A minibinder against a Streptomyces DksA C4-type domain-containing protein

The target is a DksA C4-type domain-containing protein from Streptomyces, possibly just one domain of it.

Target sequence: MPSRSVPGVGRLPERLSVVRERMGGMELEQALHTARALVLADLVAGEVADAEIVSLVEDSVTHRRWWVEQWPEGAEFVAGLIAQDVQDALLERYGRWPLCPVCLHGGDPHALDVEPELGPDPYWVCPKTAVSVARVGSLGATGGG

Starting binder, 63 residues: QPLPPLNMTPAEISEALRRYRHDPEFKRLAGRVAFALKAPPTPDAVYELDRTLAEIEAFVKRQ

Predicted complex (target, then binder):
């Protein structure tokens, strides 16, 4: 009878094995495809999408694919992670995105924050007022609200 | 070095990030998560992320 009393037998971290042993390549690619589309939609809404900026989105998708392959729970977070990656990359070279429509006409323009940083349903939030402006992917739909 | 199981769901992780975002100890932990996720997902980065999430769970339980 194999010993069931051998404590501390080395195992991979259980969190890494809780997700199905094989997350289908189609499920991962669908999550990444959806996240890419949401972030691109918000870039289009801000009129900042061009070939170079689309390339920044593809770089982020590649980075997050590597992460989810190693940390499958992260698949639920990729939309917010890609939005933040693109936001960081744009700030480095181009400027703040997305500009807060709540405070746009004030004397202190600023970018929205992604909240929560890790979450399945991230929002663009005004850091000055705490107002939730839109879900990630829905900035183009906020023309009336 | 096996890590204890993390019982927090993705939704619970998200709620903790919102609820405790101003707590100095929590801000340090959240910064470690953000730092780990900016790096390539090497075995060390994944281990650090898992360890930090376990520390976040412990923090939440102490509240």
């Amino acid at each position: 009878m194999p010993s069931r009393s051998v404590p501390g037998v080395g195992r991979l971290p259980e969190r890494l094995s809780v997700v199905r042993e094989r997350m289908g390549g189609m499920e991962l690619e669908q999550a990444l495809h959806t996240a890419r589309a949401l972030v691109l939609a918000d870039l289009v809404a801000g009129e900042v999408a061009d070939a170079e900026i689309v390339s920044l989105v593809e770089d982020s998708v590649t980075h997050r694919r590597w992460w989810v392959e190693q940390w499958p729970e992260g698949a639920e977070f990729v939309a917010g992670l890609i939005a933040q990656d693109v936001q960081d990359a744009l700030l480095e070279r181009y400027g703040r995105w997305p500009l807060c429509p709540v405070c746009l006409h004030g004397g202190d323009p600023h970018a929205l924050d992604v909240e929560p940083e890790l979450g399945p349903d991230p929002y663009w939030v005004c850091p000055k007022t705490a107002v939730s402006v839109a879900r990630v992917g829905s900035l183009g739909a906020t023309g009336g609200g | 070095q096996p890590l204890p199981p993390l019982n927090m769901t993705p939704a619970e992780i998200s709620e903790a990030l919102r609820r405790y975002r101003h707590d100095p100890e929590f801000k340090r932990l959240a910064g470690r998560v953000a730092f780990a996720l900016k790096a390539p997902p090497t075995p060390d980065a994944v281990y650090e992320l898992d360890r930090t999430l376990a520390e976040i769970e412990a923090f939440v339980k102490r509240q």

The target's site is largely helical. It presents the aromatic rings of Trp66, Trp67 and Phe77, along with Leu81 and polar residues such as His63, Arg64, Gln70 and Glu73. Loops contribute Trp71 and the stretch from Pro116 to Pro120, which includes Leu118. The binder meets this surface with three helices and their adjoining loops.

Each step mutates the working design, meaning the best variant so far. All the structures and changes in binding described here come from calculation, and none has been measured.

1. L49E, in helix 3, is predicted to weaken binding. The binder's Leu49 lies against target Trp67 and Trp71, and with glutamate there the binder cannot be placed reliably. Burying a carboxylate against these indole rings is probably costly.

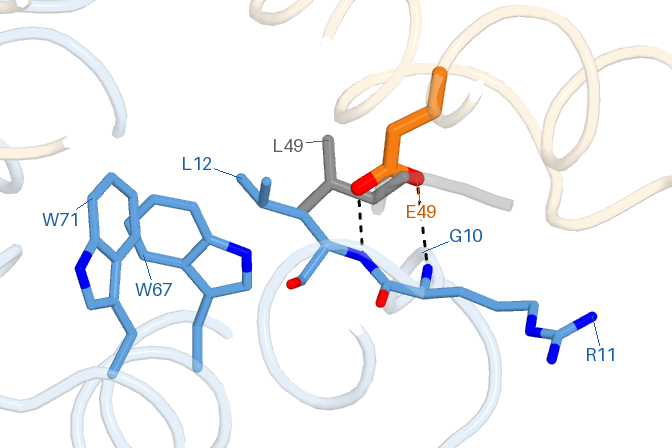
L49E near target Trp67 and Trp71, with the old side chain in gray, the new one in orange and target residues in blue. Only one of the repeated predictions is pictured each time, with dashes for its possible hydrogen bonds; the text follows the consensus of the predictions, so the two can differ.

2. L17K, in helix 1, brings a large predicted loss. The original leucine meets target Leu118, whereas the lysine variant has no well-defined binding mode. A charged amine is presumably a poor partner for that nonpolar side chain.

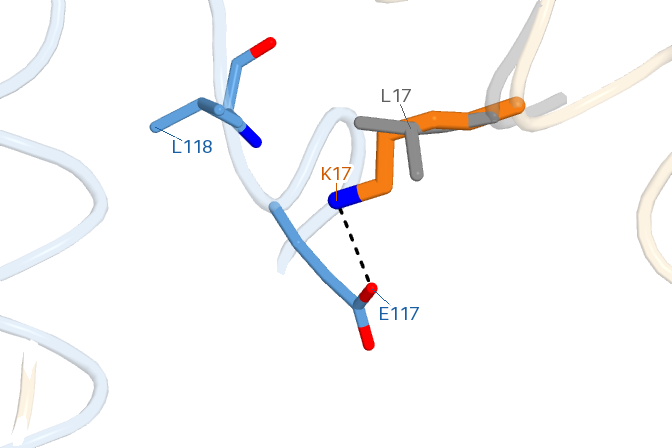
L17K beside target Glu117 and Leu118.

3. P41I is strongly disfavored by the calculation. The proline, in the loop between helices 2 and 3, rests on target Trp66, Trp67 and Gln70. Isoleucine is also nonpolar, yet gives no dependable complex, suggesting that proline's ring shape or backbone restraint matters.

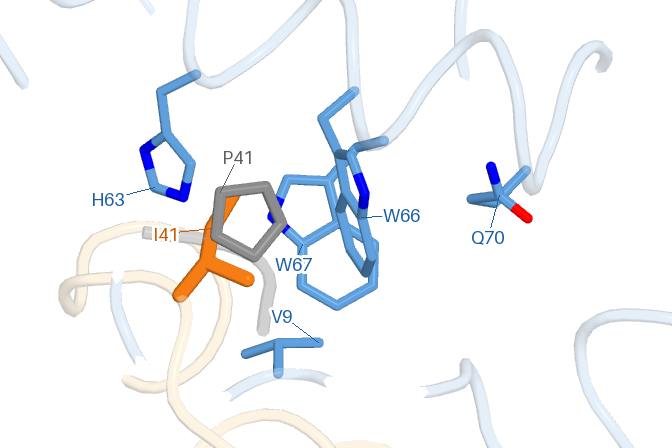
P41I with target Trp66, Trp67 and Gln70.

4. L53K, in helix 3, is expected to reduce affinity. Leucine here contacts target Trp71, and with lysine the binder's placement becomes uncertain. The likely cost is again the exchange of hydrophobic packing for a charge.

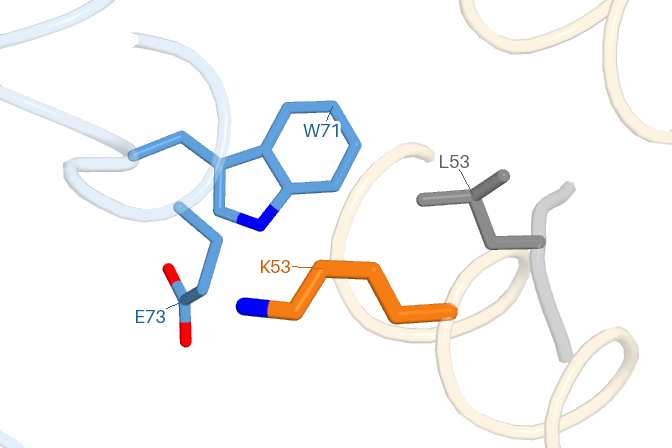
L53K near target Trp71 and Glu73.

5. D50Y gives a large predicted gain and enters the working design. The helix 3 aspartate only grazes target Trp71, while tyrosine packs against it. An aromatic ring plausibly covers the indole much better than a small, hydrated carboxylate can. The gain comes even though binder Leu37 loses contact with target Leu118.

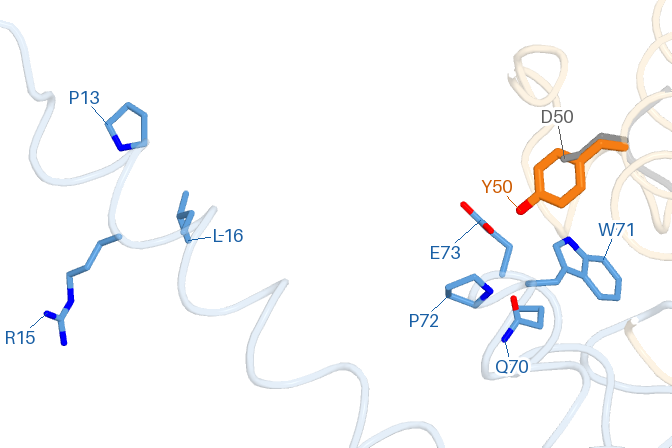
D50Y among target Gln70, Trp71, Pro72 and Glu73.

6. The calculation disfavors I13L, in helix 1. Isoleucine bridges target Phe77 and Leu118, whereas leucine keeps Phe77 but trades Leu118 for Trp71. Binder Tyr50 also gains a hydrogen bond to the backbone of target Gln70, which evidently does not compensate. Since the side chains are isomers, the preference probably reflects where they branch.

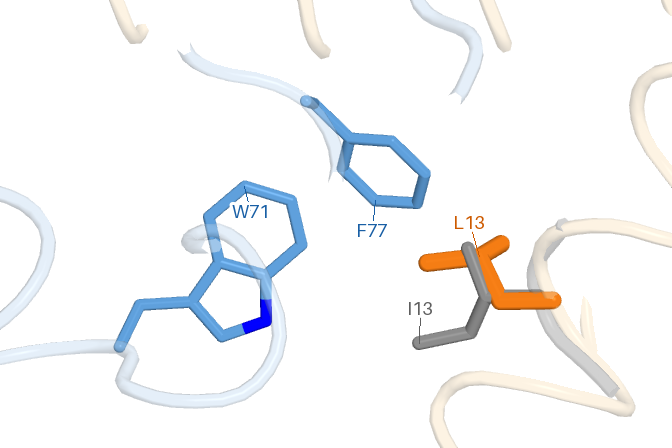
I13L with target Trp71 and Phe77, the old binder superimposed on the new pose.

7. P41Y is predicted to weaken binding greatly. Tyrosine retains the loop's packing against target Trp66 but gives up Trp67 and Gln70. Hydrogen bonds also disappear between binder Leu37 and target His63, binder Ala39 and target Trp67, and binder Ser14 and target Leu118. Some new packing appears elsewhere, so the larger ring seems to reseat the binder.

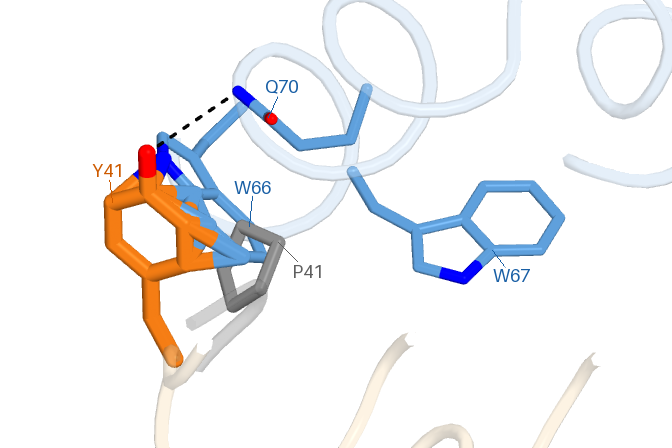
P41Y beside target Trp66, Trp67 and Gln70.

8. A large predicted loss follows L37Q, in helix 2. Like leucine, glutamine lies against target Trp67 and Trp71, and its backbone still hydrogen-bonds to His63, Arg64 and Trp67. The losses are in helix 1, where binder Ile13 and Ser14 let go of target Leu118 and binder Pro10 shifts from target Glu76 to Glu73. A polar amide in these aromatic surroundings may disturb the wider fit.

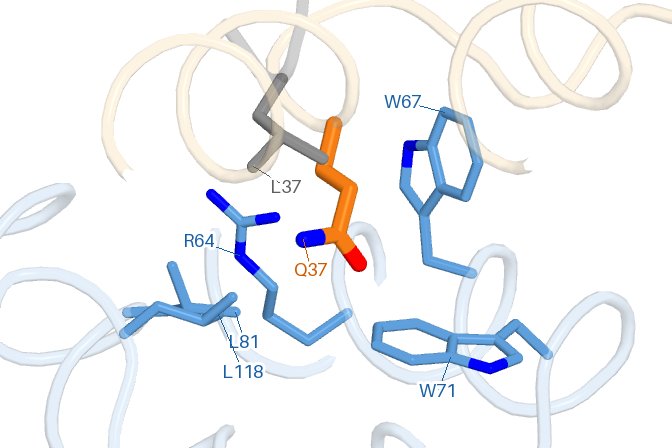
L37Q among target Arg64, Trp67, Trp71, Leu81 and Leu118.

9. P41W is expected to reduce affinity sharply. Proline's fit against target Trp66, Trp67 and Gln70 gives way to a complex too uncertain to interpret. With isoleucine, tyrosine and tryptophan all disfavored, this loop position appears to need a compact, constrained residue.

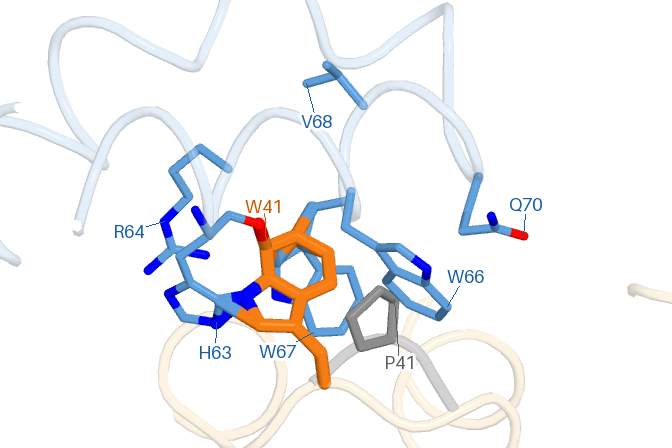
P41W near target His63, Trp66, Trp67 and Gln70.

10. L37M and A39I together are strongly disfavored by the calculation. Methionine preserves leucine's contacts and adds target Leu81, while Ile39, in the following binder loop, keeps the backbone hydrogen bond to target Trp67. Despite some new packing elsewhere, binder Pro10 leaves target Phe77, and binder Ile13 and Ser14 lose target Leu118. Either mutation could be responsible.

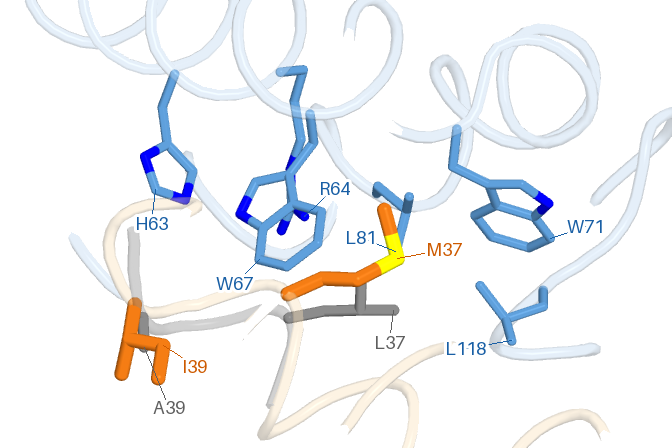
L37M and A39I with target His63, Arg64, Trp67, Trp71 and Leu81.

11. L49V produces a predicted loss. Valine still reaches target Trp67 and Trp71 from helix 3, so the contacts alone do not explain the result. Its shorter side chain may fill the space less well, and its beta branching suits a helix less than leucine's shape does.

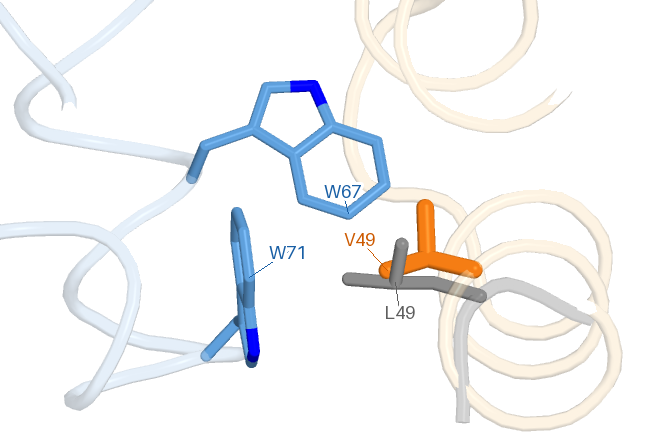
L49V against target Trp67 and Trp71.

12. Combining S14A with R21Y is predicted to weaken binding substantially. In helix 1, alanine lacks serine's hydrogen bond to the backbone of target Leu118 and merely brushes Pro120. The binder's loop residue Arg21 has marginal contact with target Glu115, and tyrosine finds no consistent partner. Both mutations remove a possible polar interaction, but their costs cannot be separated.

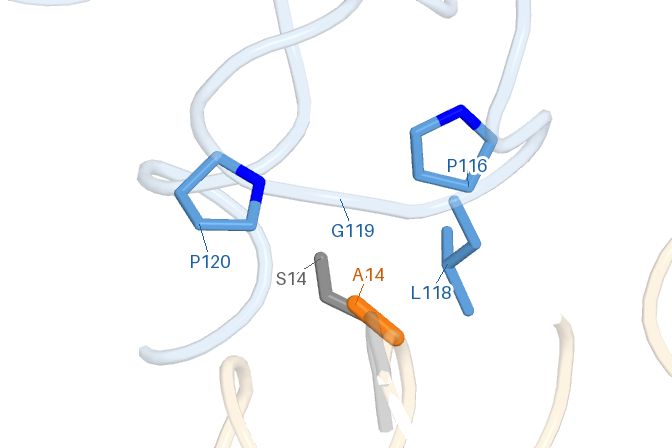
S14A beside target Pro116, Leu118, Gly119 and Pro120.

13. A36G, in helix 2, is expected to reduce affinity. Alanine and glycine alike only skim target Trp67. Elsewhere, binder Ile13 and Ser14 disengage from target Leu118 as binder Val33 picks it up, and binder Pro10 swaps target Phe77 for Glu73. Glycine may act indirectly, by loosening the helix.

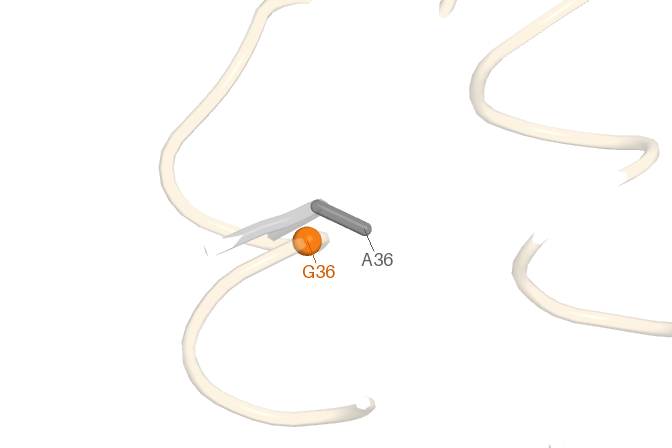
A36G, with no target residue near enough to be drawn.

14. A36V with A39Q leaves predicted binding essentially unchanged, and the pair is not kept. Valine turns alanine's glancing contact with target Trp67 into real packing, while glutamine preserves the loop's backbone hydrogen bond to the same residue. This step alone cannot tell neutral mutations from opposing ones.

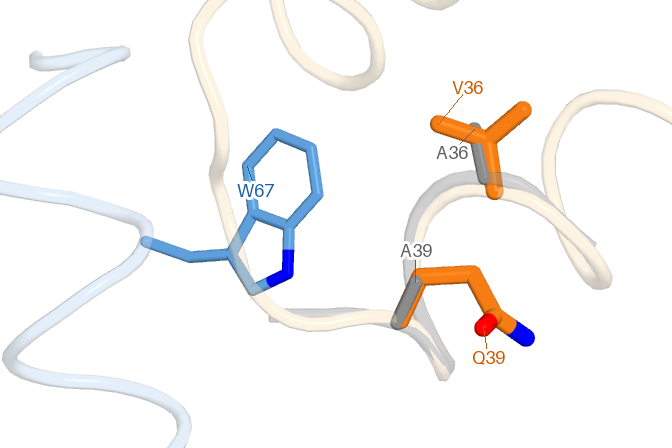
A36V and A39Q near target Trp67, the old binder superimposed on the new pose.

15. L17P carries a large predicted loss. Proline keeps the contact with target Leu118 and adds Pro116, but binder Ser14 loses its hydrogen bond to target Leu118, and binder Pro10 leaves target Phe77. Having no backbone NH to donate, proline probably distorts helix 1.

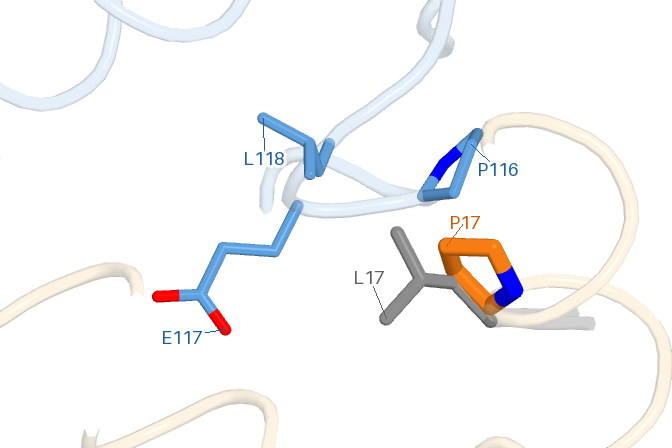
L17P with target Pro116, Glu117 and Leu118.

16. A39Q alone is favored by the calculation and joins the working design. The hydrogen bond to target Trp67 uses the binder's backbone and is present before and after, so the contacts offer no explanation. Comparison with step 14 suggests that A36V cancels this benefit despite its extra packing.

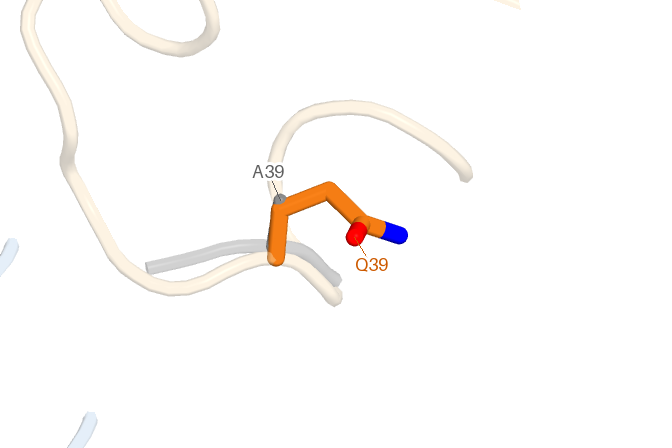
A39Q, with no target residue close enough to show.

17. L37K is expected to reduce affinity severely. Leucine sits against target Trp67 and Trp71, with backbone hydrogen bonds to His63, Arg64 and Trp67, while the lysine variant cannot be positioned with confidence. As with glutamine, polarity seems unwelcome here, and a positive charge near target Arg64 may add to the cost.

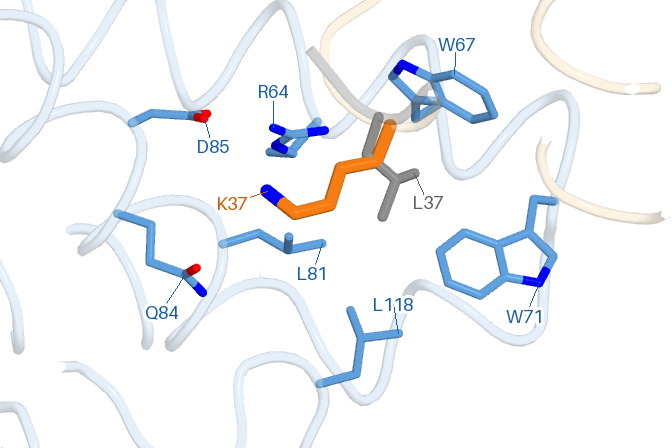
L37K among target Arg64, Trp67, Trp71 and Leu81, the variant superimposed on the earlier design's pose.

18. L6Y and L17F together are predicted to strengthen binding, and both are kept. In the binder's N-terminal loop, Leu6 has no stable partner, whereas tyrosine hydrogen-bonds to target Trp71 and Glu73 and rests against the latter. In helix 1, phenylalanine retains target Leu118 and extends to Glu117, and binder Pro10 adds target Glu73. Both rings plausibly broaden the interface, but neither is tested alone.

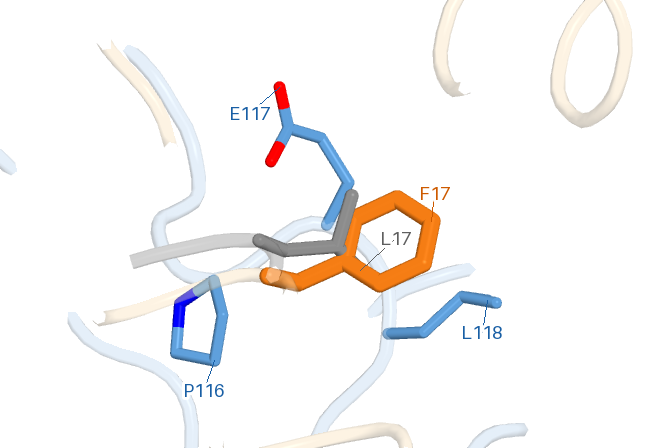
L17F beside target Pro116, Glu117 and Leu118.

The best design overall carries L6Y, L17F, A39Q and D50Y. It shows a large predicted gain over the start, and its interface is modelled with confidence.

Final sequence: QPLPPYNMTPAEISEAFRRYRHDPEFKRLAGRVAFALKQPPTPDAVYELYRTLAEIEAFVKRQ

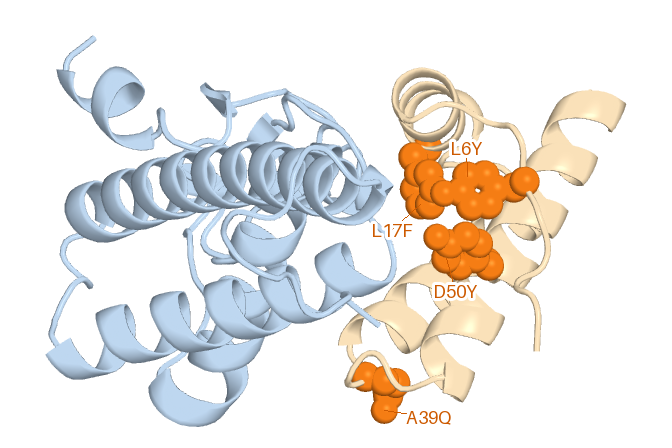
The final complex, with the target in pale blue, the binder in pale orange and the side chains that differ from the start as orange spheres.

The predictions favor a binder that covers target Trp67 and Trp71 with well-fitted hydrophobic side chains: leucines at binder positions 37, 49 and 53, and tyrosine at 50. In the loop between helices 2 and 3, they favor proline at 41, against target Trp66 and Trp67, and glutamine over alanine at 39. The backbone at binder positions 37 and 39 supplies hydrogen bonds to this same region.

Toward target Phe77 and Leu118, the preference is for isoleucine at binder position 13 and a helix-compatible hydrophobic residue at 17, with Phe17 and Tyr6 favored as a pair. Binder Ser14 and Arg21 are preferred to their joint replacement. The final model also has salt bridges from binder Arg21 to target Glu115 and from binder Lys38 to target Asp88, though no step isolates their value.

The calculations argue against charge at binder positions 17, 37, 49 and 53, an amide at 37, a shorter side chain at 49, bulk at 41, and helix-disrupting residues at 17 or 36. An added contact is not enough for a predicted gain, particularly when it comes with a looser hold of helix 1 on target Leu118.